# Mutating a minibinder against a SUKH-3 immunity protein

The target is a SUKH-3 immunity protein from an actinomycete toxin-antitoxin system. The site of interest spans its N-terminal loop and helix, a stretch running from helix into loop further along the chain, and residues near the C-terminus.

Target sequence: MTETVGRELVARLHRVAVEFVLPDGLRVEDAVVLAEDLVAAGFTGSATVEVASLERGAIRSDAEHPIREMLAEYGIRVPVPTDADDEYRLLLTAFGYWNLPLHFFEGPFYVRIPAWEDQGPLDRTLVTLLDRRDHETSPDARLSVEDEMRTAVRALVPAV

Starting binder, 88 residues: SLALPPDLDADDPEDVDFMLDHLLFLIVFAPDPVGDPEFRESVKEKLKDPKFREKVKEKIKNNKRLQEFLAKILGDDPEFEGDFVPPR

The two are predicted to dock like this:
């Protein structure tokens, strides 16, 4: 039983991996705390131990390699996007399927779709929904629009 | 390996959703999840429960990518015959 990573630790591994994709999204401190908790749960692979030994204030450039190696110990490979379209596709998937907070997606989304160019059906839907969300005054209505956005992504991204 | 947690409950809708989110994560973030025997066995163990299997089938009925992924995980196992095999 102690050989299986628990549900909460799995969710945190997912979060670290998704945030790793973002240039400014990786929170090294959270990865260090995760590694400490993995060690405490009995997962003592050498990279996990190395990440647990990092200073909480370590900068990303010093921590990226050990964190990538830690993720690899659990079968996780962070894709390296080759261009802006590839990066956007990863963020879109993370937003739609893994509850990536909207603010990580919203900036890259607007960079990707200039206001004056042709847009596909998903992009037009998301622009409409973002505008609607920005005019909602109720927190519940704003969350409902965000849920509509995630639903639109899930409907259109996996070739359905 | 990120085998499925053994305590996922078929009667908890959040646990079914967790399994599906985890599978989608691995399609993107794992180099060869189908080749990981611990992961494959954890998926098969959860899908042996008919309640879990039927809820998963319903949730993915419009998700070809997940259907294909599960078909590869399950392979030719006769216990799951026809459950997740894509049309040929």
């Amino acid at each position: 039983m102690t050989e299986t990573v628990g549900r909460e630790l799995v969710a945190r591994l997912h979060r670290v991996a998704v945030e790793f994709v973002l240039p400014d999204g990786l929170r090294v401190e959270d990865a260090v705390v995760l590694a400490e908790d993995l060690v405490a749960a009995g997962f003592t692979g050498s990279a996990t131990v190395e990440v647990a030994s990092l200073e909480r204030g370590a900068i990303r450039s010093d921590a990226e390699h050990p964190i990538r190696e830690m993720l690899a110990e659990y079968g996780i490979r962070v894709p390296v996007p080759t261009d802006a379209d590839d990066e956007y596709r990863l963020l879109l998937t993370a937003f739609g399927y893994w509850n990536l907070p909207l603010h990580f997606f919203e900036g890259p989304f607007y960079v990707r779709i200039p206001a004056w160019e042709d847009q596909g059906p998903l992009d037009r839907t998301l622009v409409t929904l973002l505008d609607r969300r920005d005019h909602e005054t109720s927190p519940d209505a704003r969350l409902s629009v965000e849920d509509e956005m995630r639903t639109a992504v899930r409907a259109l991204v996996p070739a359905v | 390996s990120l085998a499925l947690p053994p305590d996922l409950d078929a009667d908890d809708p959040e646990d079914v959703d967790f399994m599906l989110d985890h599978l989608l994560f691995l399609i993107v973030f794992a180099p060869d999840p189908v080749g990981d025997p611990e992961f494959r066995e954890s998926v098969k163990e959860k899908l042996k429960d008919p309640k879990f299997r039927e809820k998963v089938k319903e949730k993915i009925k419009n998700n070809k990518r997940l259907q294909e992924f599960l078909a590869k995980i399950l392979g030719d196992d006769p216990e799951f015959e026809g459950d997740f095999v894509p049309p040929r």

All structures here are modeled, so every effect on binding is a prediction, not a measurement. Each variant is made from and compared with the parent, the best design so far. The first parent is the starting binder, which has no reliable placement on the target.

## Variant 1

What does p.Asn63Ile do in a binder loop?

It is predicted to make no real difference. Replacing a polar amide with a branched hydrocarbon leaves the binder's placement uncertain, so neither side chain can be assigned contacts. The parent stays.

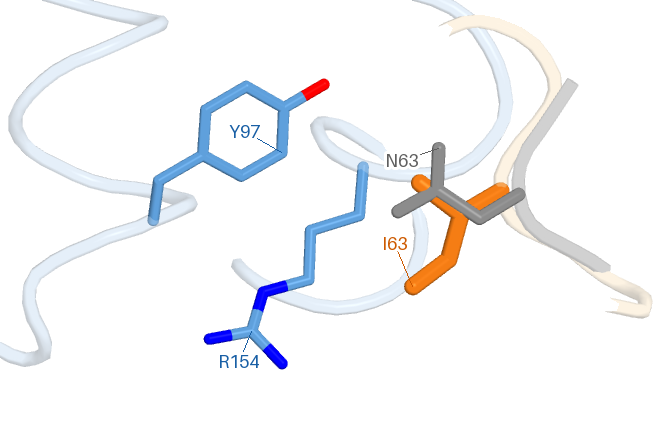
The p.Asn63Ile mutation near target Tyr97 and Arg154, with the old binder laid onto the new pose, the old side chain gray, the new one orange and target residues blue. The close-ups each come from a single predicted structure, whose polar contacts are dashed; the description keeps to bonds found in a majority of the models.

## Variant 2

How does p.Glu14Asp, in the binder's first helix, compare?

The computed effect is about neutral. Aspartate keeps the negative charge on a side chain one carbon shorter, and the binder still has no settled position. Glu14 is retained.

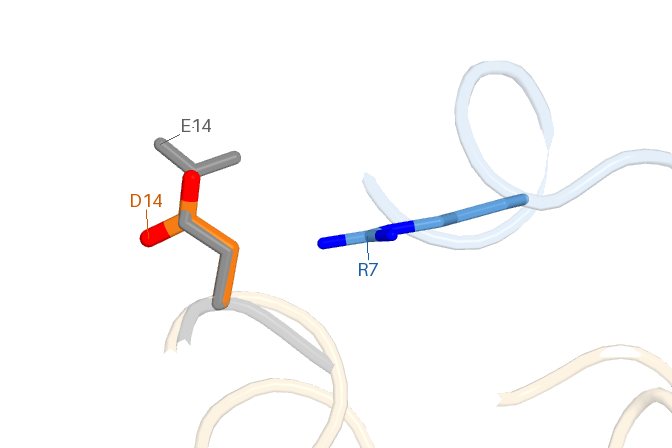
The p.Glu14Asp mutation near target Arg7, with the old binder laid onto the new pose.

## Variant 3

What follows from p.Leu4Phe in the binder's N-terminal loop?

This variant underperforms in silico and is dropped. An aromatic ring adds bulk and rigidity, but without a dependable model of either complex, the loss cannot be traced to a contact.

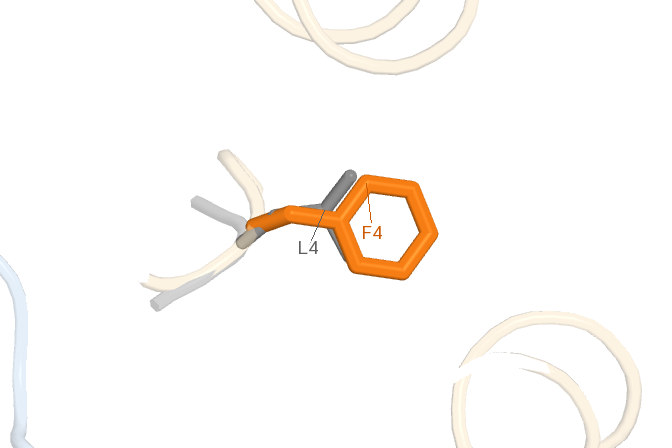
The p.Leu4Phe mutation, with no target residue close enough to be drawn.

## Variant 4

What is the effect of p.Ala30Gly, just past the binder's first helix?

It is expected to hurt. Glycine frees the backbone and may loosen the end of the helix, although the binding mode remains too uncertain to confirm this. Ala30 stays.

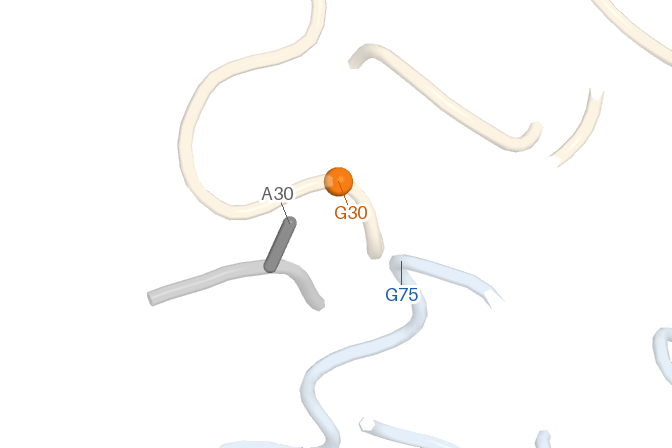
The p.Ala30Gly mutation near target Gly75.

## Variant 5

How does p.Phe29Arg fare at the end of that helix?

The predicted effect is negative. A flat, nonpolar ring gives way to a long, positively charged chain, and no convincing arrangement with the target emerges. The parent is unchanged.

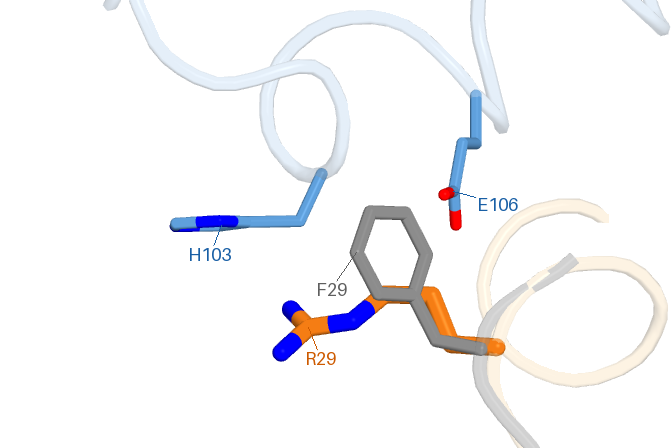
The p.Phe29Arg mutation near target His103 and Glu106, with the old binder laid onto the new pose.

## Variant 6

What does p.Pro31Val do in the binder loop that follows?

It is computed to be unfavorable, so Pro31 remains. Valine lacks the ring with which proline restrains the backbone. That might matter here, but there are no trustworthy contacts to check it against.

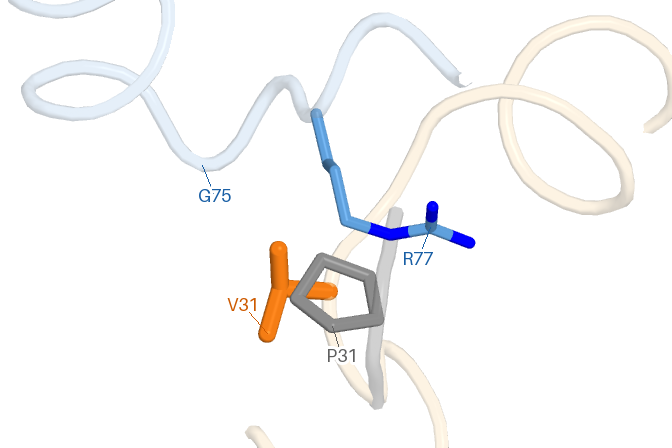
The p.Pro31Val mutation near target Gly75 and Arg77.

## Variant 7

What happens with p.Phe29Lys in the binder's first helix?

Lysine underperforms in silico and is set aside, with the complex still unresolved. Together with the arginine result, this suggests that a flexible, positive side chain suits position 29 poorly.

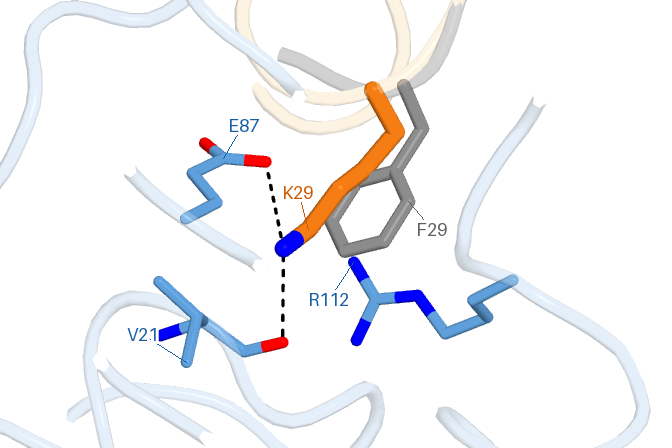
The p.Phe29Lys mutation near target Val21, Glu87 and Arg112, with the old binder laid onto the new pose.

## Variant 8

How does the binder respond to the loop mutation p.Asn63His?

The prediction is essentially unchanged, and Asn63 is kept. Histidine offers a polar ring, yet it settles the binder's position no better than isoleucine does. Neither replacement points to an important role for this residue.

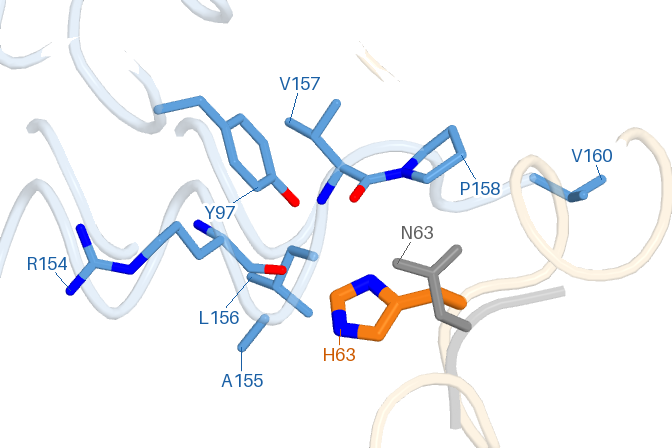
The p.Asn63His mutation near target Tyr97 and Arg154 to Pro158.

## Variant 9

What comes of p.Pro31Tyr, in the loop after the binder's first helix?

It performs about as well as the parent in silico and is not adopted. Placement remains doubtful. Since tyrosine also lacks proline's backbone restraint, losing that restraint cannot alone explain the valine result.

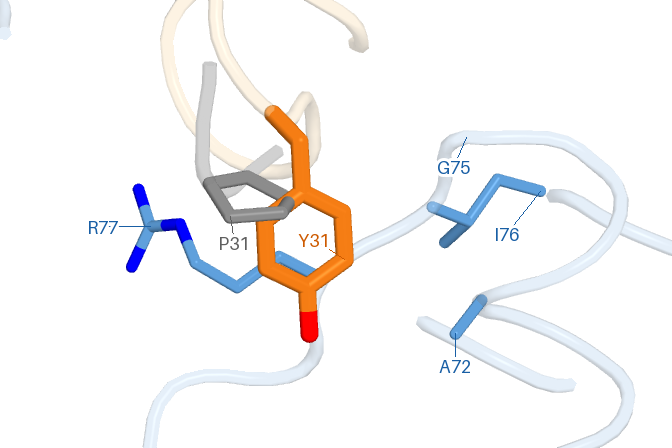
The p.Pro31Tyr mutation near target Ala72, Gly75, Ile76 and Arg77.

## Variant 10

How does p.Phe29Trp compare with the parent?

This mutation is expected to hurt and is discarded. Tryptophan keeps the helix end aromatic but brings a larger, fused ring system. No reliable complex appears, so aromatic bulk alone seems insufficient.

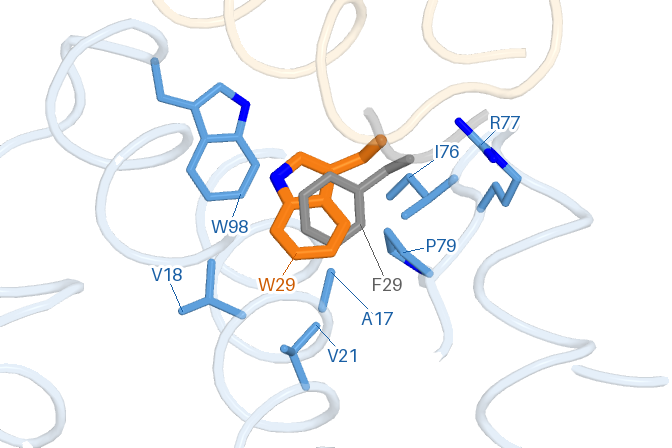
The p.Phe29Trp mutation near target Ala17, Val18, Val21, Pro79 and Trp98.

## Variant 11

What does p.Ser1Phe do at the binder's N-terminus?

The predicted effect is negligible. Exchanging a small polar residue for a hydrophobic ring at the tip of the chain does not anchor the binder in the model. Ser1 stays.

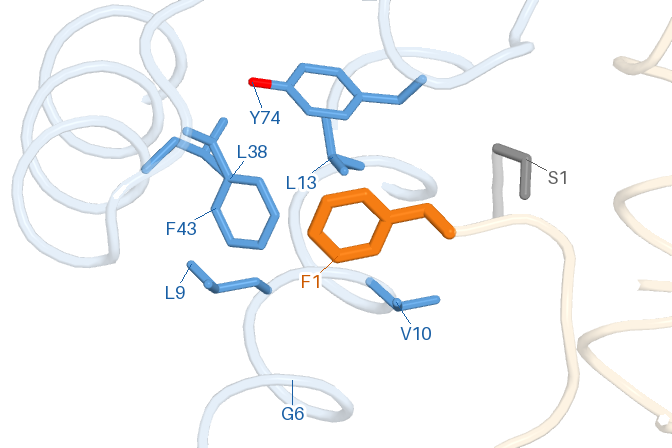
The p.Ser1Phe mutation near target Leu9, Val10, Leu13 and Tyr74.

## Variant 12

What follows from p.Phe25Met in the binder's first helix?

The change is computed to be unfavorable, and Phe25 is kept. Methionine is hydrophobic too, but flexible and without a flat face. Shape may therefore matter, though neither complex is certain enough to show how.

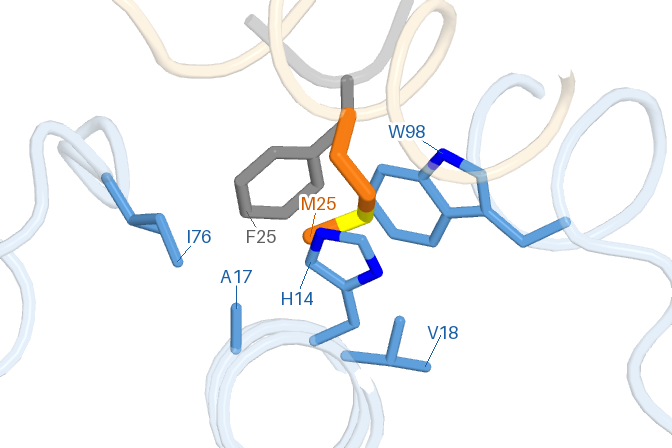
The p.Phe25Met mutation near target His14, Ala17, Ile76 and Trp98.

## Variant 13

What is the effect of p.Phe29Tyr at the end of the same helix?

The predicted effect is strongly positive, and this variant becomes the parent. The binder now takes up a well-defined position. Its Tyr29 rests against target Ala17, Val18, Ile76, Val78, Pro79 and Trp98, and forms a backbone-to-backbone hydrogen bond with target Arg77.

This largely nonpolar surface plausibly suits a ring better than charged arginine or lysine, while tryptophan may be too bulky. The contacts do not explain the advantage over phenylalanine, however. Tyrosine adds only a hydroxyl, and the hydrogen bond seen here does not use it.

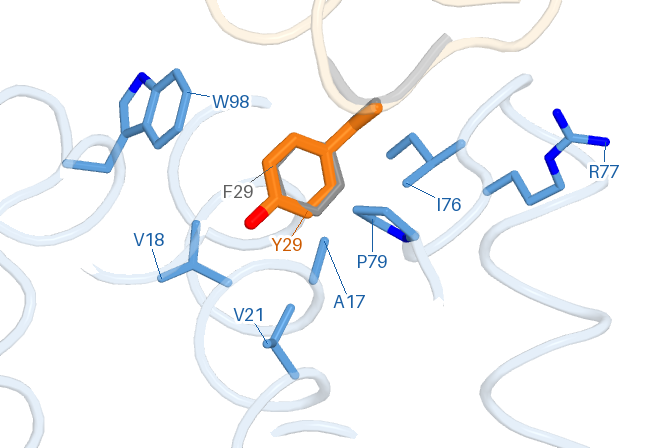
The p.Phe29Tyr mutation among target Ala17, Val18, Ile76, Arg77, Pro79 and Trp98.

## Variant 14

How does p.Phe18Glu fare, earlier in the binder's first helix?

It is expected to hurt severely and is dropped. The parent's Phe18 lies against target Arg7 and Val10, whereas with glutamate the binder loses its defined placement. A negative charge might seem a natural partner for arginine, but it apparently cannot replace a ring that covers both valine and the arginine side chain.

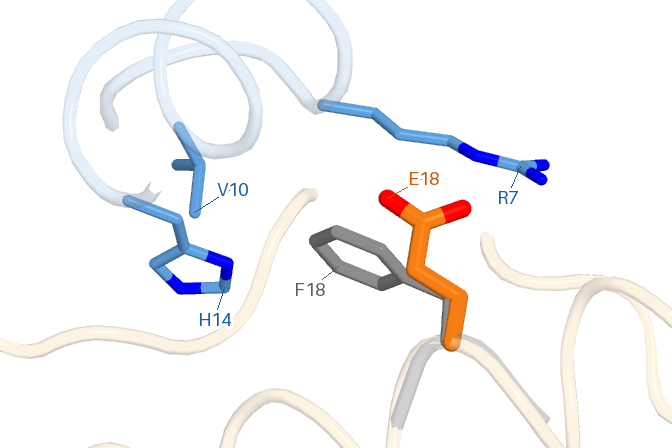
The p.Phe18Glu mutation near target Arg7, Val10 and His14, with the variant laid onto the parent's pose.

## Variant 15

What does p.Phe25Lys do in the middle of this helical stretch?

The variant underperforms by a wide margin in silico, so Phe25 stays. That ring nestles against target His14, Ala17, Ile76 and Trp98, and with lysine the complex becomes uncertain again. Burying a charge among these mostly nonpolar groups is probably costly. The earlier methionine result suggests that the ring's shape counts as well.

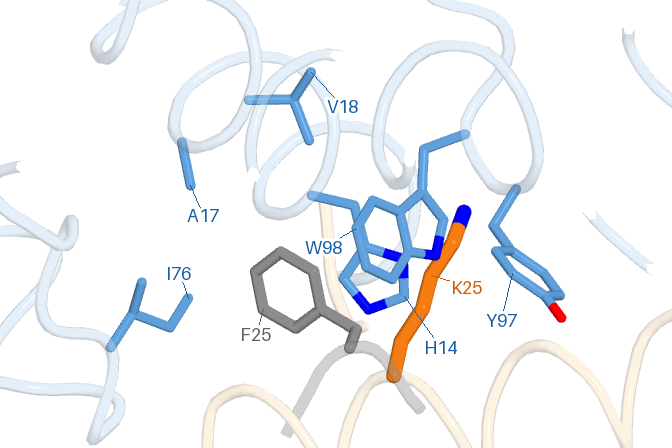
The p.Phe25Lys mutation near target His14, Ala17, Ile76 and Trp98, with the variant laid onto the parent's pose.

## Variant 16

What happens with p.Leu24Arg, at the neighboring helix position of the binder?

It is computed to be favorable and is carried forward. Leu24 touches only target Tyr97. Arg24 keeps that contact, extends to target Val160 and hydrogen-bonds to the backbone of target Pro158. Its length and polar tip seem to engage the target's C-terminal tail, evidently outweighing a nearby like charge on target Arg154 and the loss of binder Tyr29's contact with Ile76.

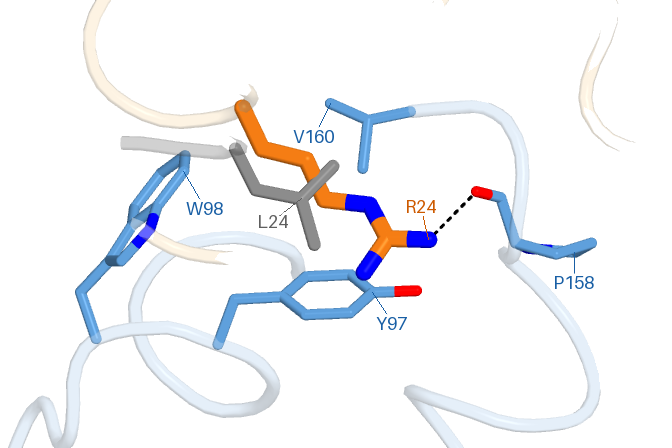
The p.Leu24Arg mutation near target Tyr97, Trp98, Pro158 and Val160.

## Variant 17

How does p.Asp21Asn, about one helical turn earlier, compare?

It outperforms the parent in silico and replaces it. Like Asp21, Asn21 sits against target Tyr97 and hydrogen-bonds with Trp98 through a backbone group. The salt bridge to target Arg154 disappears, as does binder Val28's contact with Trp98.

These losses do not account for a gain. One possibility is that a neutral amide pays less than a carboxylate for shedding water beside the aromatic rings.

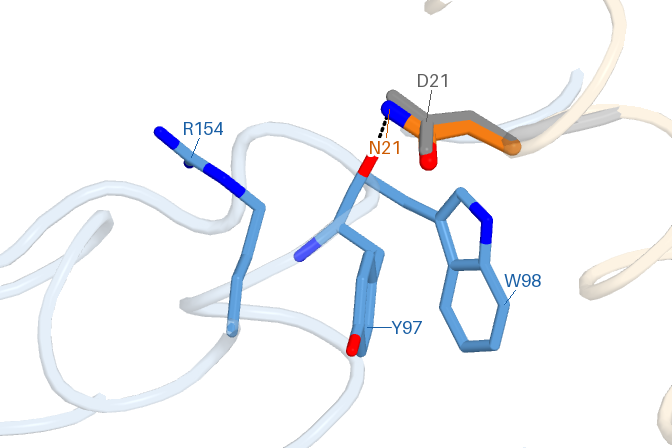
The p.Asp21Asn mutation near target Tyr97, Trp98 and Arg154.

## Variant 18

What comes of p.Phe18Trp in the binder's first helix?

The predicted effect is negative, and Phe18 is retained. Trp18 covers the same target residues, Arg7 and Val10. Elsewhere, binder Asp7 gains a salt bridge with target Arg7, and binder Arg24 regains the hydrogen bond to Pro158 that the parent lacks. Binder Glu14, however, loses its backbone hydrogen bond with Arg7. The larger ring may disturb the local fit, though the contacts give no clear verdict.

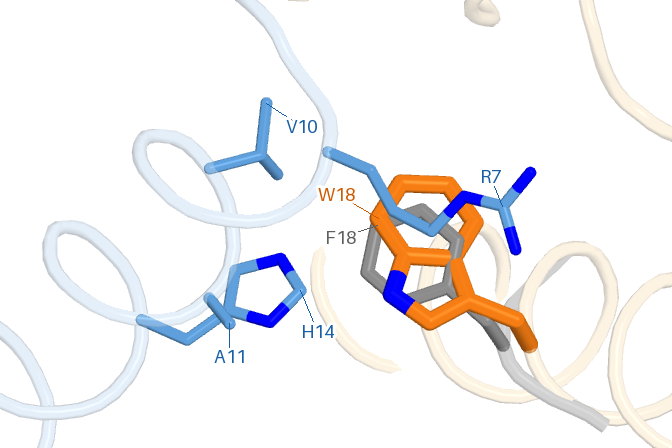
The p.Phe18Trp mutation near target Arg7, Val10, Ala11 and His14.

## What the target wants from a binder

The best design overall is variant 17, p.Asp21Asn/p.Leu24Arg/p.Phe29Tyr. It far outperforms the starting binder in silico, and its interface is modeled with confidence.

Final sequence: SLALPPDLDADDPEDVDFMLNHLRFLIVYAPDPVGDPEFRESVKEKLKDPKFREKVKEKIKNNKRLQEFLAKILGDDPEFEGDFVPPR

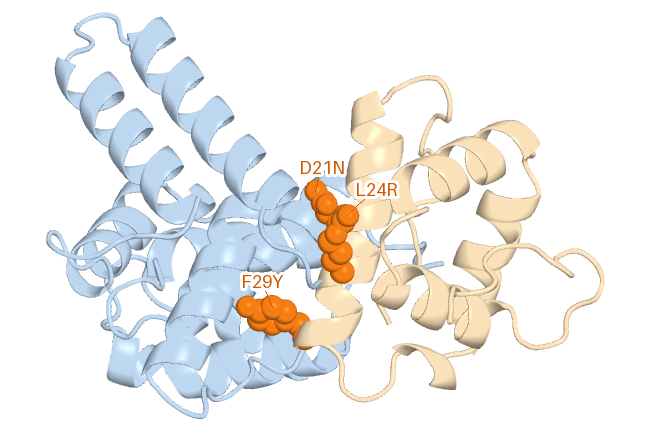
The whole final complex, with the target pale blue, the binder pale orange and side chains that differ from the start as orange spheres.

The predictions favor a helix with a row of aromatic rings along one face. Binder position 18 prefers phenylalanine against target Arg7 and Val10, and position 25 prefers it against His14, Ala17, Ile76 and Trp98. Position 29 calls specifically for tyrosine, beside target Ala17, Val18, Val78, Pro79 and Trp98.

Next to target Tyr97, polar side chains are favored: neutral asparagine at binder position 21 and long arginine at 24, which in the final model hydrogen-bonds to the backbone of target Val160.

Other modeled contacts surround these positions, though their individual worth is not established. Binder Glu14 and Asp15 hold target Arg7 through a backbone hydrogen bond and a salt bridge, respectively, and binder His22 hydrogen-bonds to target His14. Binder Leu2 lies on target Val5, Leu13, Tyr74 and Ile76, while the binder's Pro5, Pro6 and Pro31 meet Arg7, Thr4 and Arg77, in that order.

The predictions argue against the charged residues tried at 18, 25 and 29, tryptophan at 18 or 29, and methionine at 25. Phenylalanine at 4, glycine at 30 and valine at 31 also look unfavorable, though only tested without a defined complex. Overall, they favor well-fitted rings at the center and polar groups at the edge over added bulk or extra salt bridges.